# Editing a minibinder against RecX

The target was the regulatory protein RecX from Thermotoga maritima.

Target sequence: MDYYQWRKKNRGKKRNLQAKKPLNYALRLLKYRVRFEDELRERLKKQGFADEEVESTITTLKKQGYLDDEKAAYLFALDEMRLKLFGPRVVKMKLKSLGVDEEIIERAIEKALEEIDFHEELKRLKGRFKDRWELRDYLYRRGFDSSLIEEILNKIDGGEE

Starting binder: QGLGDDDESILIVIIMAMLENPETKKMGKKAAFFFAEDDLTLSEVEAVAKAGLKIFPKNEKYKKMIKKLLKKVEKLKKEEAQ

Structure prediction before any mutation:
Amino acid sequence: MDYYQWRKKNRGKKRNLQAKKPLNYALRLLKYRVRFEDELRERLKKQGFADEEVESTITTLKKQGYLDDEKAAYLFALDEMRLKLFGPRVVKMKLKSLGVDEEIIERAIEKALEEIDFHEELKRLKGRFKDRWELRDYLYRRGFDSSLIEEILNKIDGGEE
Amino acid sequence: QGLGDDDESILIVIIMAMLENPETKKMGKKAAFFFAEDDLTLSEVEAVAKAGLKIFPKNEKYKKMIKKLLKKVEKLKKEEAQ
Repeated sequence: MDYYQWRKKNRGKKRNLQAKKPLNYALRLLKYRVRFEDELRERLKKQGFADEEVESTITTLKKQGYLDDEKAAYLFALDEMRLKLFGPRVVKMKLKSLGVDEEIIERAIEKALEEIDFHEELKRLKGRFKDRWELRDYLYRRGFDSSLIEEILNKIDGGEE
Repeated sequence: QGLGDDDESILIVIIMAMLENPETKKMGKKAAFFFAEDDLTLSEVEAVAKAGLKIFPKNEKYKKMIKKLLKKVEKLKKEEAQ
């Protein structure tokens, strides 16, 4: 189950998790999906754990490799761009709203862009739009900036005219 | 799900515009968070779409997209009411 499907399945469900120690509670949350550091911190605070216990738990989980915002943000960006065809502006908006650090977001998006070939997705889209201008407008609305749009569209047109 | 990627694209435009306007920024932040979680309810989508009509009163293309979205939301809300 990928990140998107897991979160959708669990929306609004009442959590029946009970744990006396913050580490046990955090590990149960991480069993369901990858989480961001600030997200997990807030969940632990809402559970009523003392600030010192929360920070100690975060530190332990980072040392053990259970929390890694760099890796989590990269995987999130990759899924959002490949599965949903969201551009960098939208991915950045989403990661900021989830509490991820700005420098991590920028590196995650850069790394994901190096891995993704939008040509396959755009082949699917070409028959859907009347002309190049409507496709450009659609990509802009999905969070691609003008320079990235032109770069993508030029690769498509490079073999044609 | 009854909403397609065209519906998503107009929601994105509205949410980003709300984040740029101080009067709507709080609503925009809430909408962005639930959008990031893929967790917007139909009532939240409706609220964002209605805000979009106020934000883009002279953009006929966006108004058509927003009104289409609102009709879909109303139909889907009736279906959820069983």

Every structure and binding effect described here was predicted by computation, not measured.

## The binder's loop and the target's basic residues

The first candidate, D39Y, ranked far worse than the starting design, which served as the reference, the best design so far. In the binder's loop, D39 had formed a salt bridge and a backbone hydrogen bond with target R11. With tyrosine, the binder could not be placed reliably, so the lost charge pair was only a possible cause.

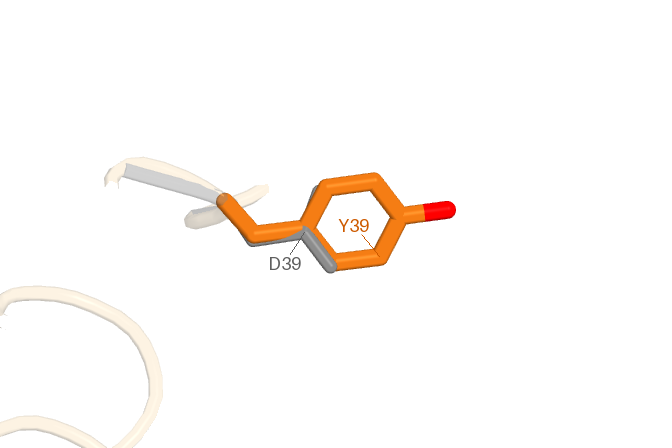
D39Y, with the old binder laid onto the new pose, the old side chain gray and the new one orange; target residues, blue in close-ups, are too distant to appear here. These views use one predicted model apiece and draw its polar contacts as dashes; only those that persist from model to model count as bonds in the text.

T41E, in the same loop, scored about level with the reference and was not kept. Threonine had only grazed target R11, and glutamate found no consistent partner, suggesting that an acid gained little from mere proximity to an arginine.

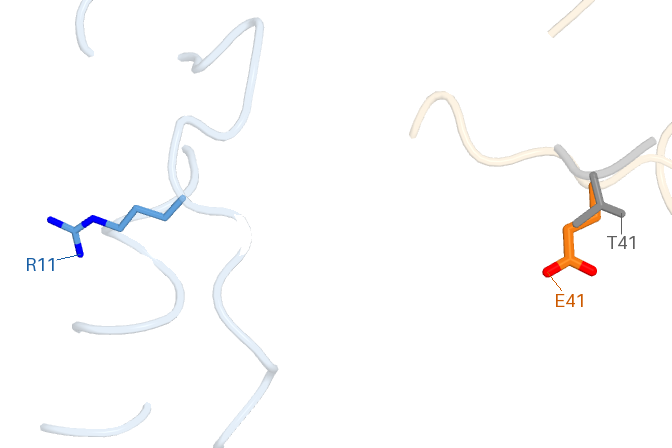
T41E beside target R11.

E8K scored far below the reference. On binder helix 1, E8 had formed a salt bridge with target R142. Lysine would be expected to repel that arginine, although no dependable arrangement of the complex emerged to confirm this.

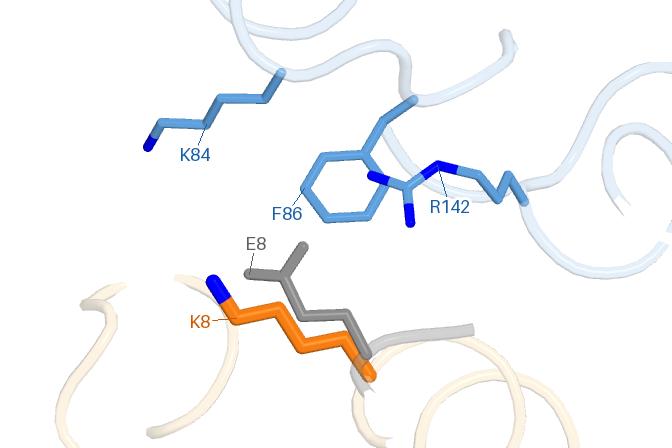
E8K with target K84, F86 and R142.

The predicted effect of D38K was negative. Binder D38 had rested against target Y4, whereas the lysine lay against target K84, bringing two positive charges together. That repulsion may have contributed, as may the loss of packing by binder F33 and A36 against target L98.

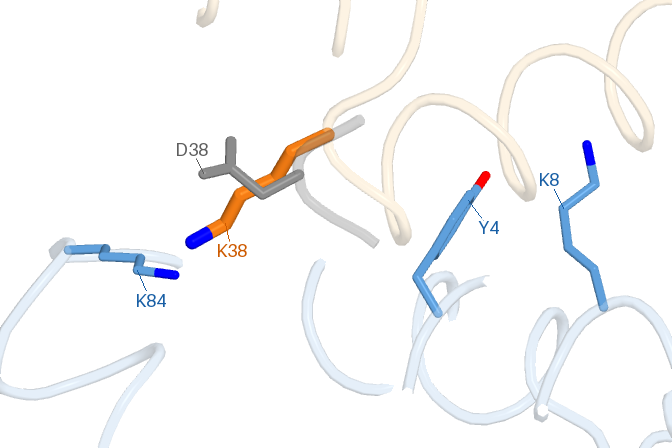
D38K with target Y4, K8 and K84.

## Helices 1 and 2 against the target

E8A ranked worse than the reference. Alanine gave up the salt bridge to target R142 and scarcely reached that residue or target F86. Binder D5 picked up a bridge to the arginine, apparently without making up the loss. Removing the charge at position 8 nevertheless cost less than reversing it.

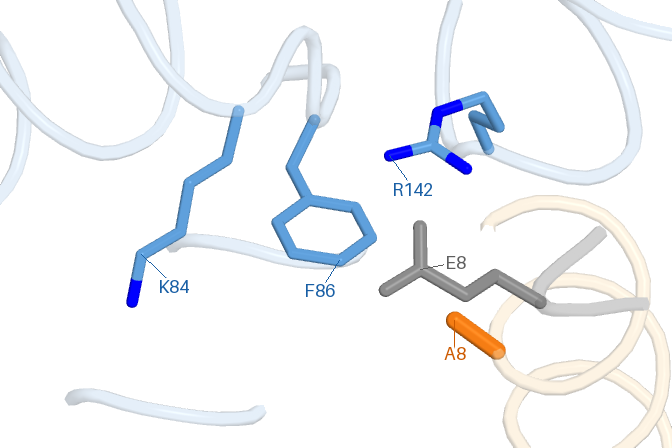
E8A with target K84, F86 and R142.

F35E was expected to hurt binding. On binder helix 2, the phenylalanine ring had nestled against target F86, M93 and K94. Glutamate exchanged this packing for a salt bridge to that lysine, while binder E8 lost its bridge to target R142. A charge pair seemed a poor substitute for covering a largely nonpolar patch.

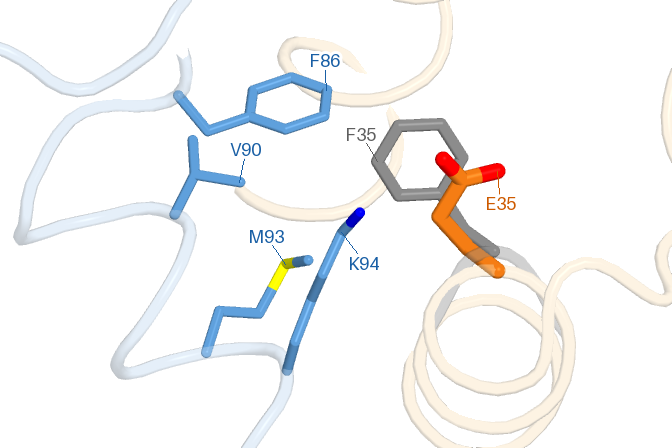
F35E with target F86, V90, M93 and K94.

D5P scored slightly above the reference and was carried forward. The binder's aspartate had made a salt bridge to target R128 and a hydrogen bond to target Y138. Proline lost both but kept the packing against Y138 and the backbone hydrogen bond to target R142, and binder S9 gained contact with Y138. Proline's restricted backbone often suits the start of a helix, which may have offset the lost polar contacts.

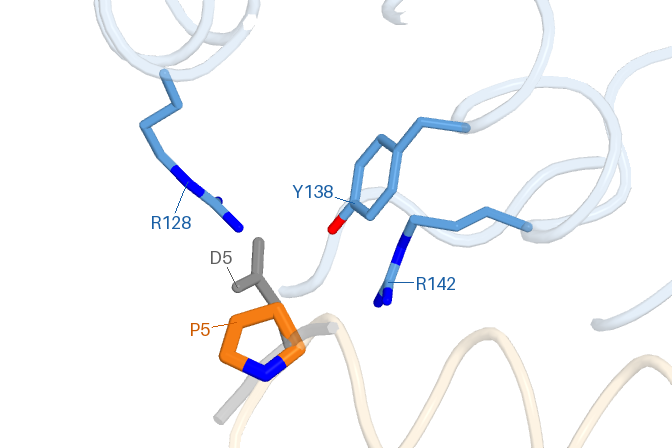
D5P with target R128, Y138 and R142.

F35Y ranked worse than the new reference. Tyrosine still lay against target M93 and K94 but lost target F86, and binder P5 lost its backbone hydrogen bond to target R142. Together with the glutamate result, this suggested that the patch tolerated polar groups poorly, even a single added hydroxyl.

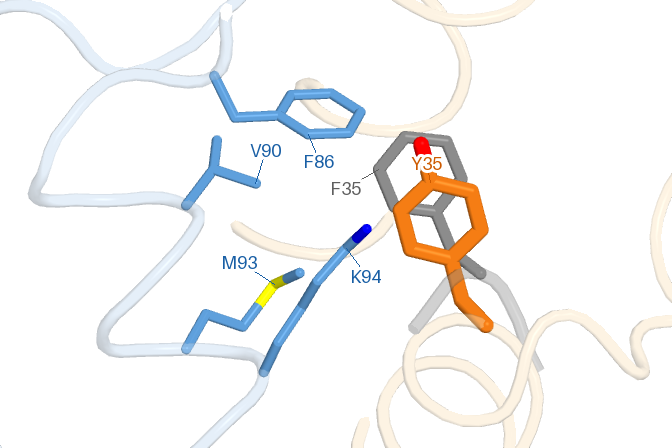
F35Y with target F86, V90, M93 and K94.

E8A, now made in the design containing P5, again scored below the reference. The salt bridge to target R142 disappeared, and binder I15 and A32 came away from target M93. The same outcome in two backgrounds strengthened the case for glutamate at position 8.

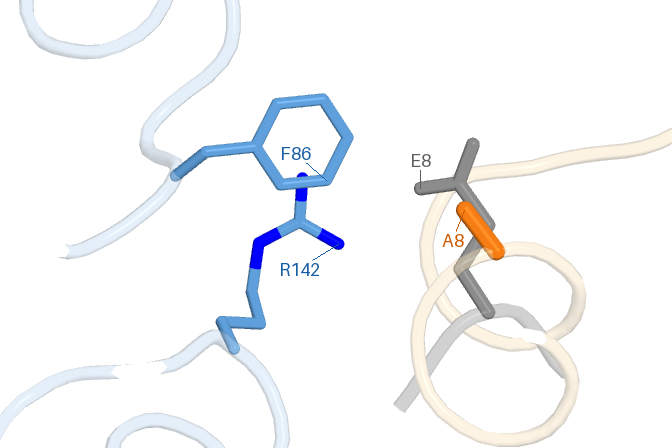
E8A with target F86 and R142.

## The target surface around Y138 and R141

For K61E, the predicted effect was negative. On binder helix 4, K61 had bridged to target E134 and D137 while sitting near the like-charged target R141. Glutamate reversed the pattern, pairing with R141 but lying close to D137. Binder S9 also lost its hydrogen bond to R141, so the new pair may have disturbed a neighboring interaction.

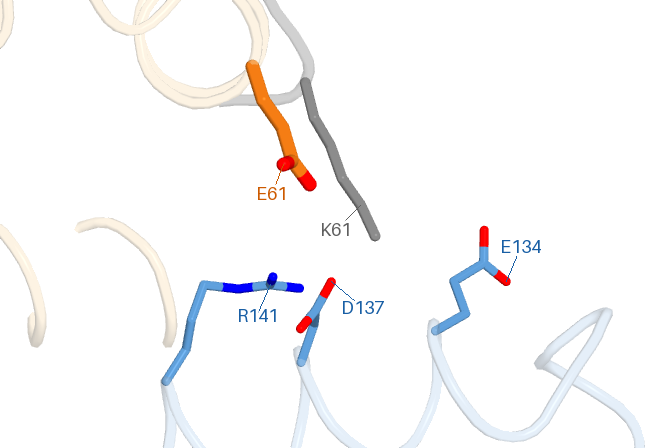
K61E with target E134, D137 and R141.

S9W ranked far worse than the reference. The binder's small serine had fitted against target Y138 and R141 and hydrogen-bonded to the latter. Tryptophan was plausibly too bulky for this space, but the modelled complex was too uncertain to show its contacts.

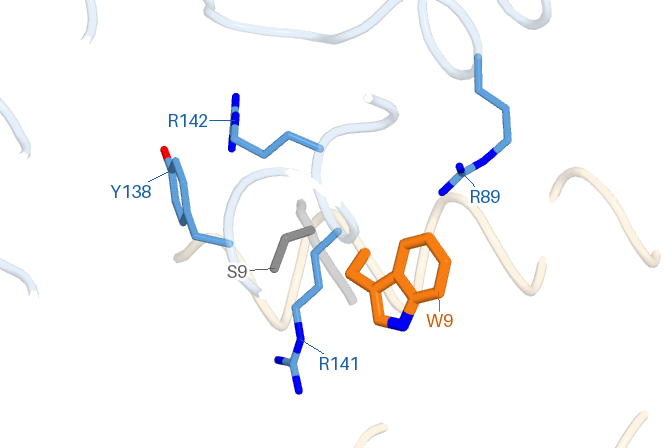
S9W with target R89, Y138, R141 and R142.

P5E scored below the reference. Glutamate recovered the salt bridge to target R128 and the hydrogen bond to target Y138 once made by aspartate. However, it lacked the Y138 packing and the backbone hydrogen bond to target R142 that aspartate and proline had shared. Local fit therefore appeared to matter more than charge.

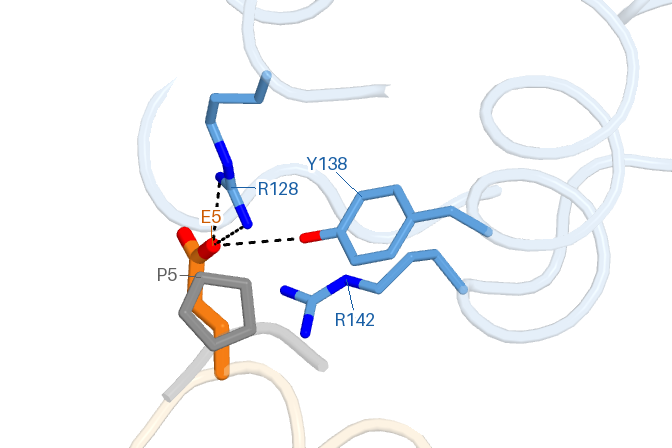
P5E with target R128, Y138 and R142.

## The nonpolar patch and its flanks

I12A ranked better and became the reference, which now carried D5P/I12A. Binder I12 had contacted target F86 and V90. Alanine retained only V90, while binder E8 gained packing against F86. The smaller side chain may have let helix 1 settle more comfortably, although the contacts alone did not establish why it helped.

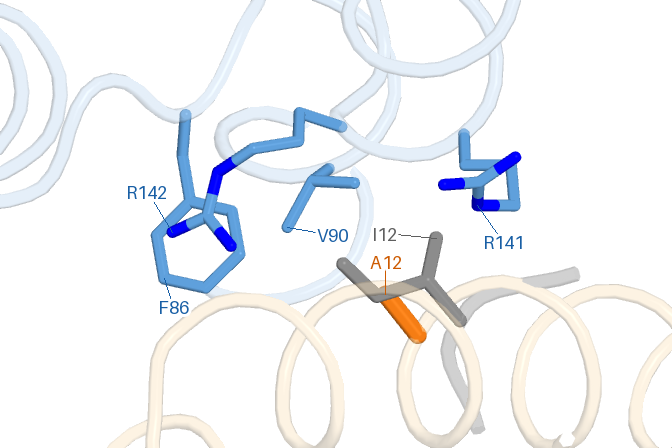
I12A with target F86, V90, R141 and R142.

K61D left the ranking essentially unchanged and was not adopted. The binder lost its salt bridges to target E134 and D137, along with the repulsion from target R141, and aspartate made no lasting contact. The lysine's attractions and repulsion may have roughly cancelled. Binder S9 again lost its hydrogen bond to R141, so that loss alone could not explain the earlier K61E result.

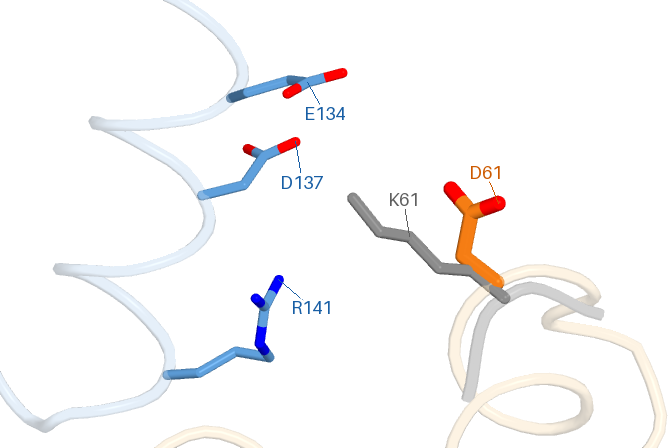
K61D with target E134, D137 and R141.

K61Y scored on a par with the reference, which stayed in place. Instead of the lysine's salt bridges, tyrosine leaned against target W133 and D137 and hydrogen-bonded to D137. Position 61 thus accepted quite different chemistries without any predicted gain.

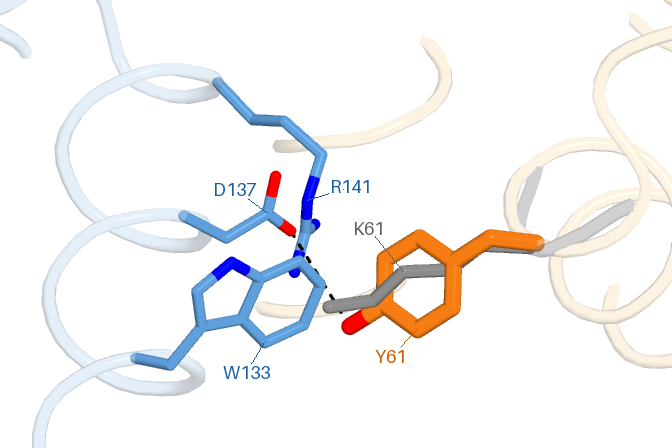
K61Y with target W133, D137 and R141, the old binder laid onto the new pose.

P5L probably ranked worse than the reference. Leucine preserved the backbone hydrogen bond to target R142 and added packing against target Y138, which proline no longer made in this background. These contacts did not explain a decline, though losing proline's rigidity might have.

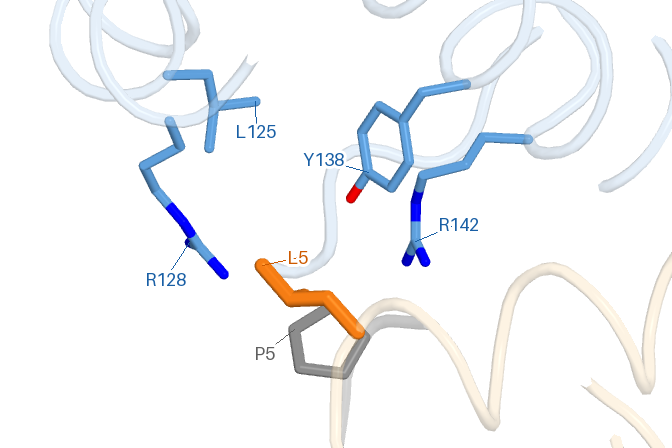
P5L with target L125, R128, Y138 and R142.

F33R was expected to help slightly and was added to the reference. Binder F33 had lain against target S97 and L98. Arginine kept both contacts, adding a salt bridge to target E42 and a hydrogen bond to the backbone of S97. Its long carbon stem apparently stood in for the ring while its charged tip reached polar partners.

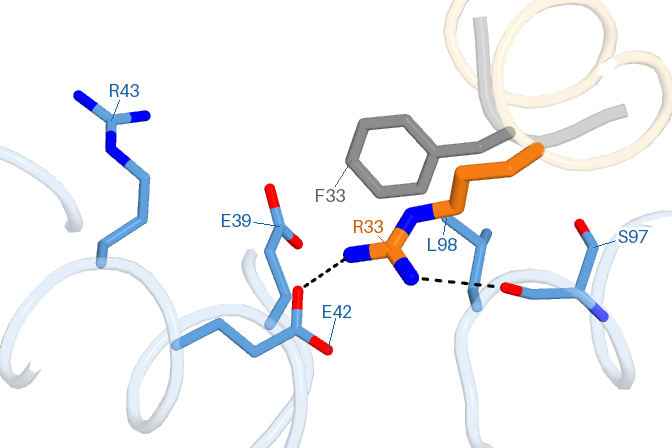
F33R with target E39, E42, R43, S97 and L98.

P5D ranked about the same as the reference, so proline stayed. The restored aspartate regained its salt bridge to target R128 and its hydrogen bond and packing with target Y138, while keeping the backbone bond to target R142. Proline's earlier small advantage was no longer evident alongside I12A/F33R.

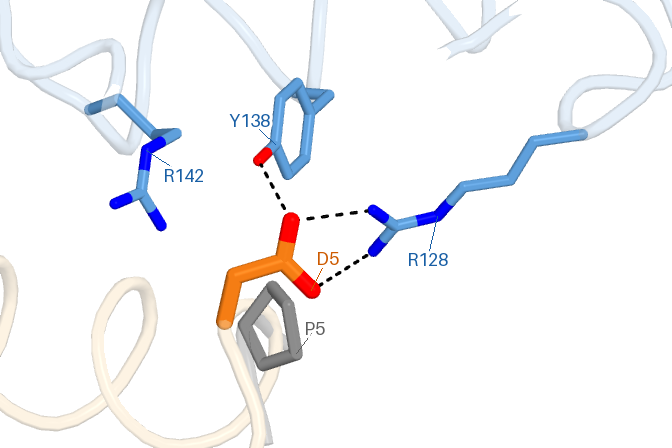
P5D with target R128, Y138 and R142.

## The interface as a whole

The best design carried D5P/I12A/F33R and ranked far better than the starting binder, with a confidently predicted interface.

Final binder: QGLGPDDESILAVIIMAMLENPETKKMGKKAARFFAEDDLTLSEVEAVAKAGLKIFPKNEKYKKMIKKLLKKVEKLKKEEAQ

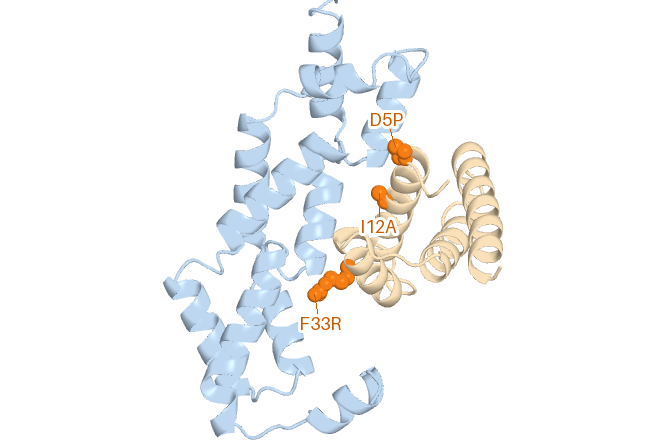
The whole final complex, with the target pale blue, the binder pale orange and the side chains changed by D5P/I12A/F33R as orange spheres.

The predictions favored a binder with a nonpolar center and well-placed polar groups around it. Binder I15, M16, L19, A32 and F35 gathered around target M93, and A36 lay against target K94 and L98. Of these binder positions only 35 was varied, and it preferred phenylalanine to tyrosine or glutamate. Nearby, position 12 did better with alanine than with the larger isoleucine.

Around that center, the predictions favored glutamate at binder position 8 for target R142, a small hydrogen-bonding serine at 9 for target R141 and, slightly, arginine at 33 for target E42 and S97. Position 5 suited proline or aspartate, and position 61 tolerated lysine, aspartate or tyrosine. The binder edits expected to hurt were removing or reversing the charge at 8, placing tryptophan at 9, adding polarity at 35, introducing glutamate at 5 or 61 (and probably leucine at 5), and replacing the loop's D38 with lysine or D39 with tyrosine.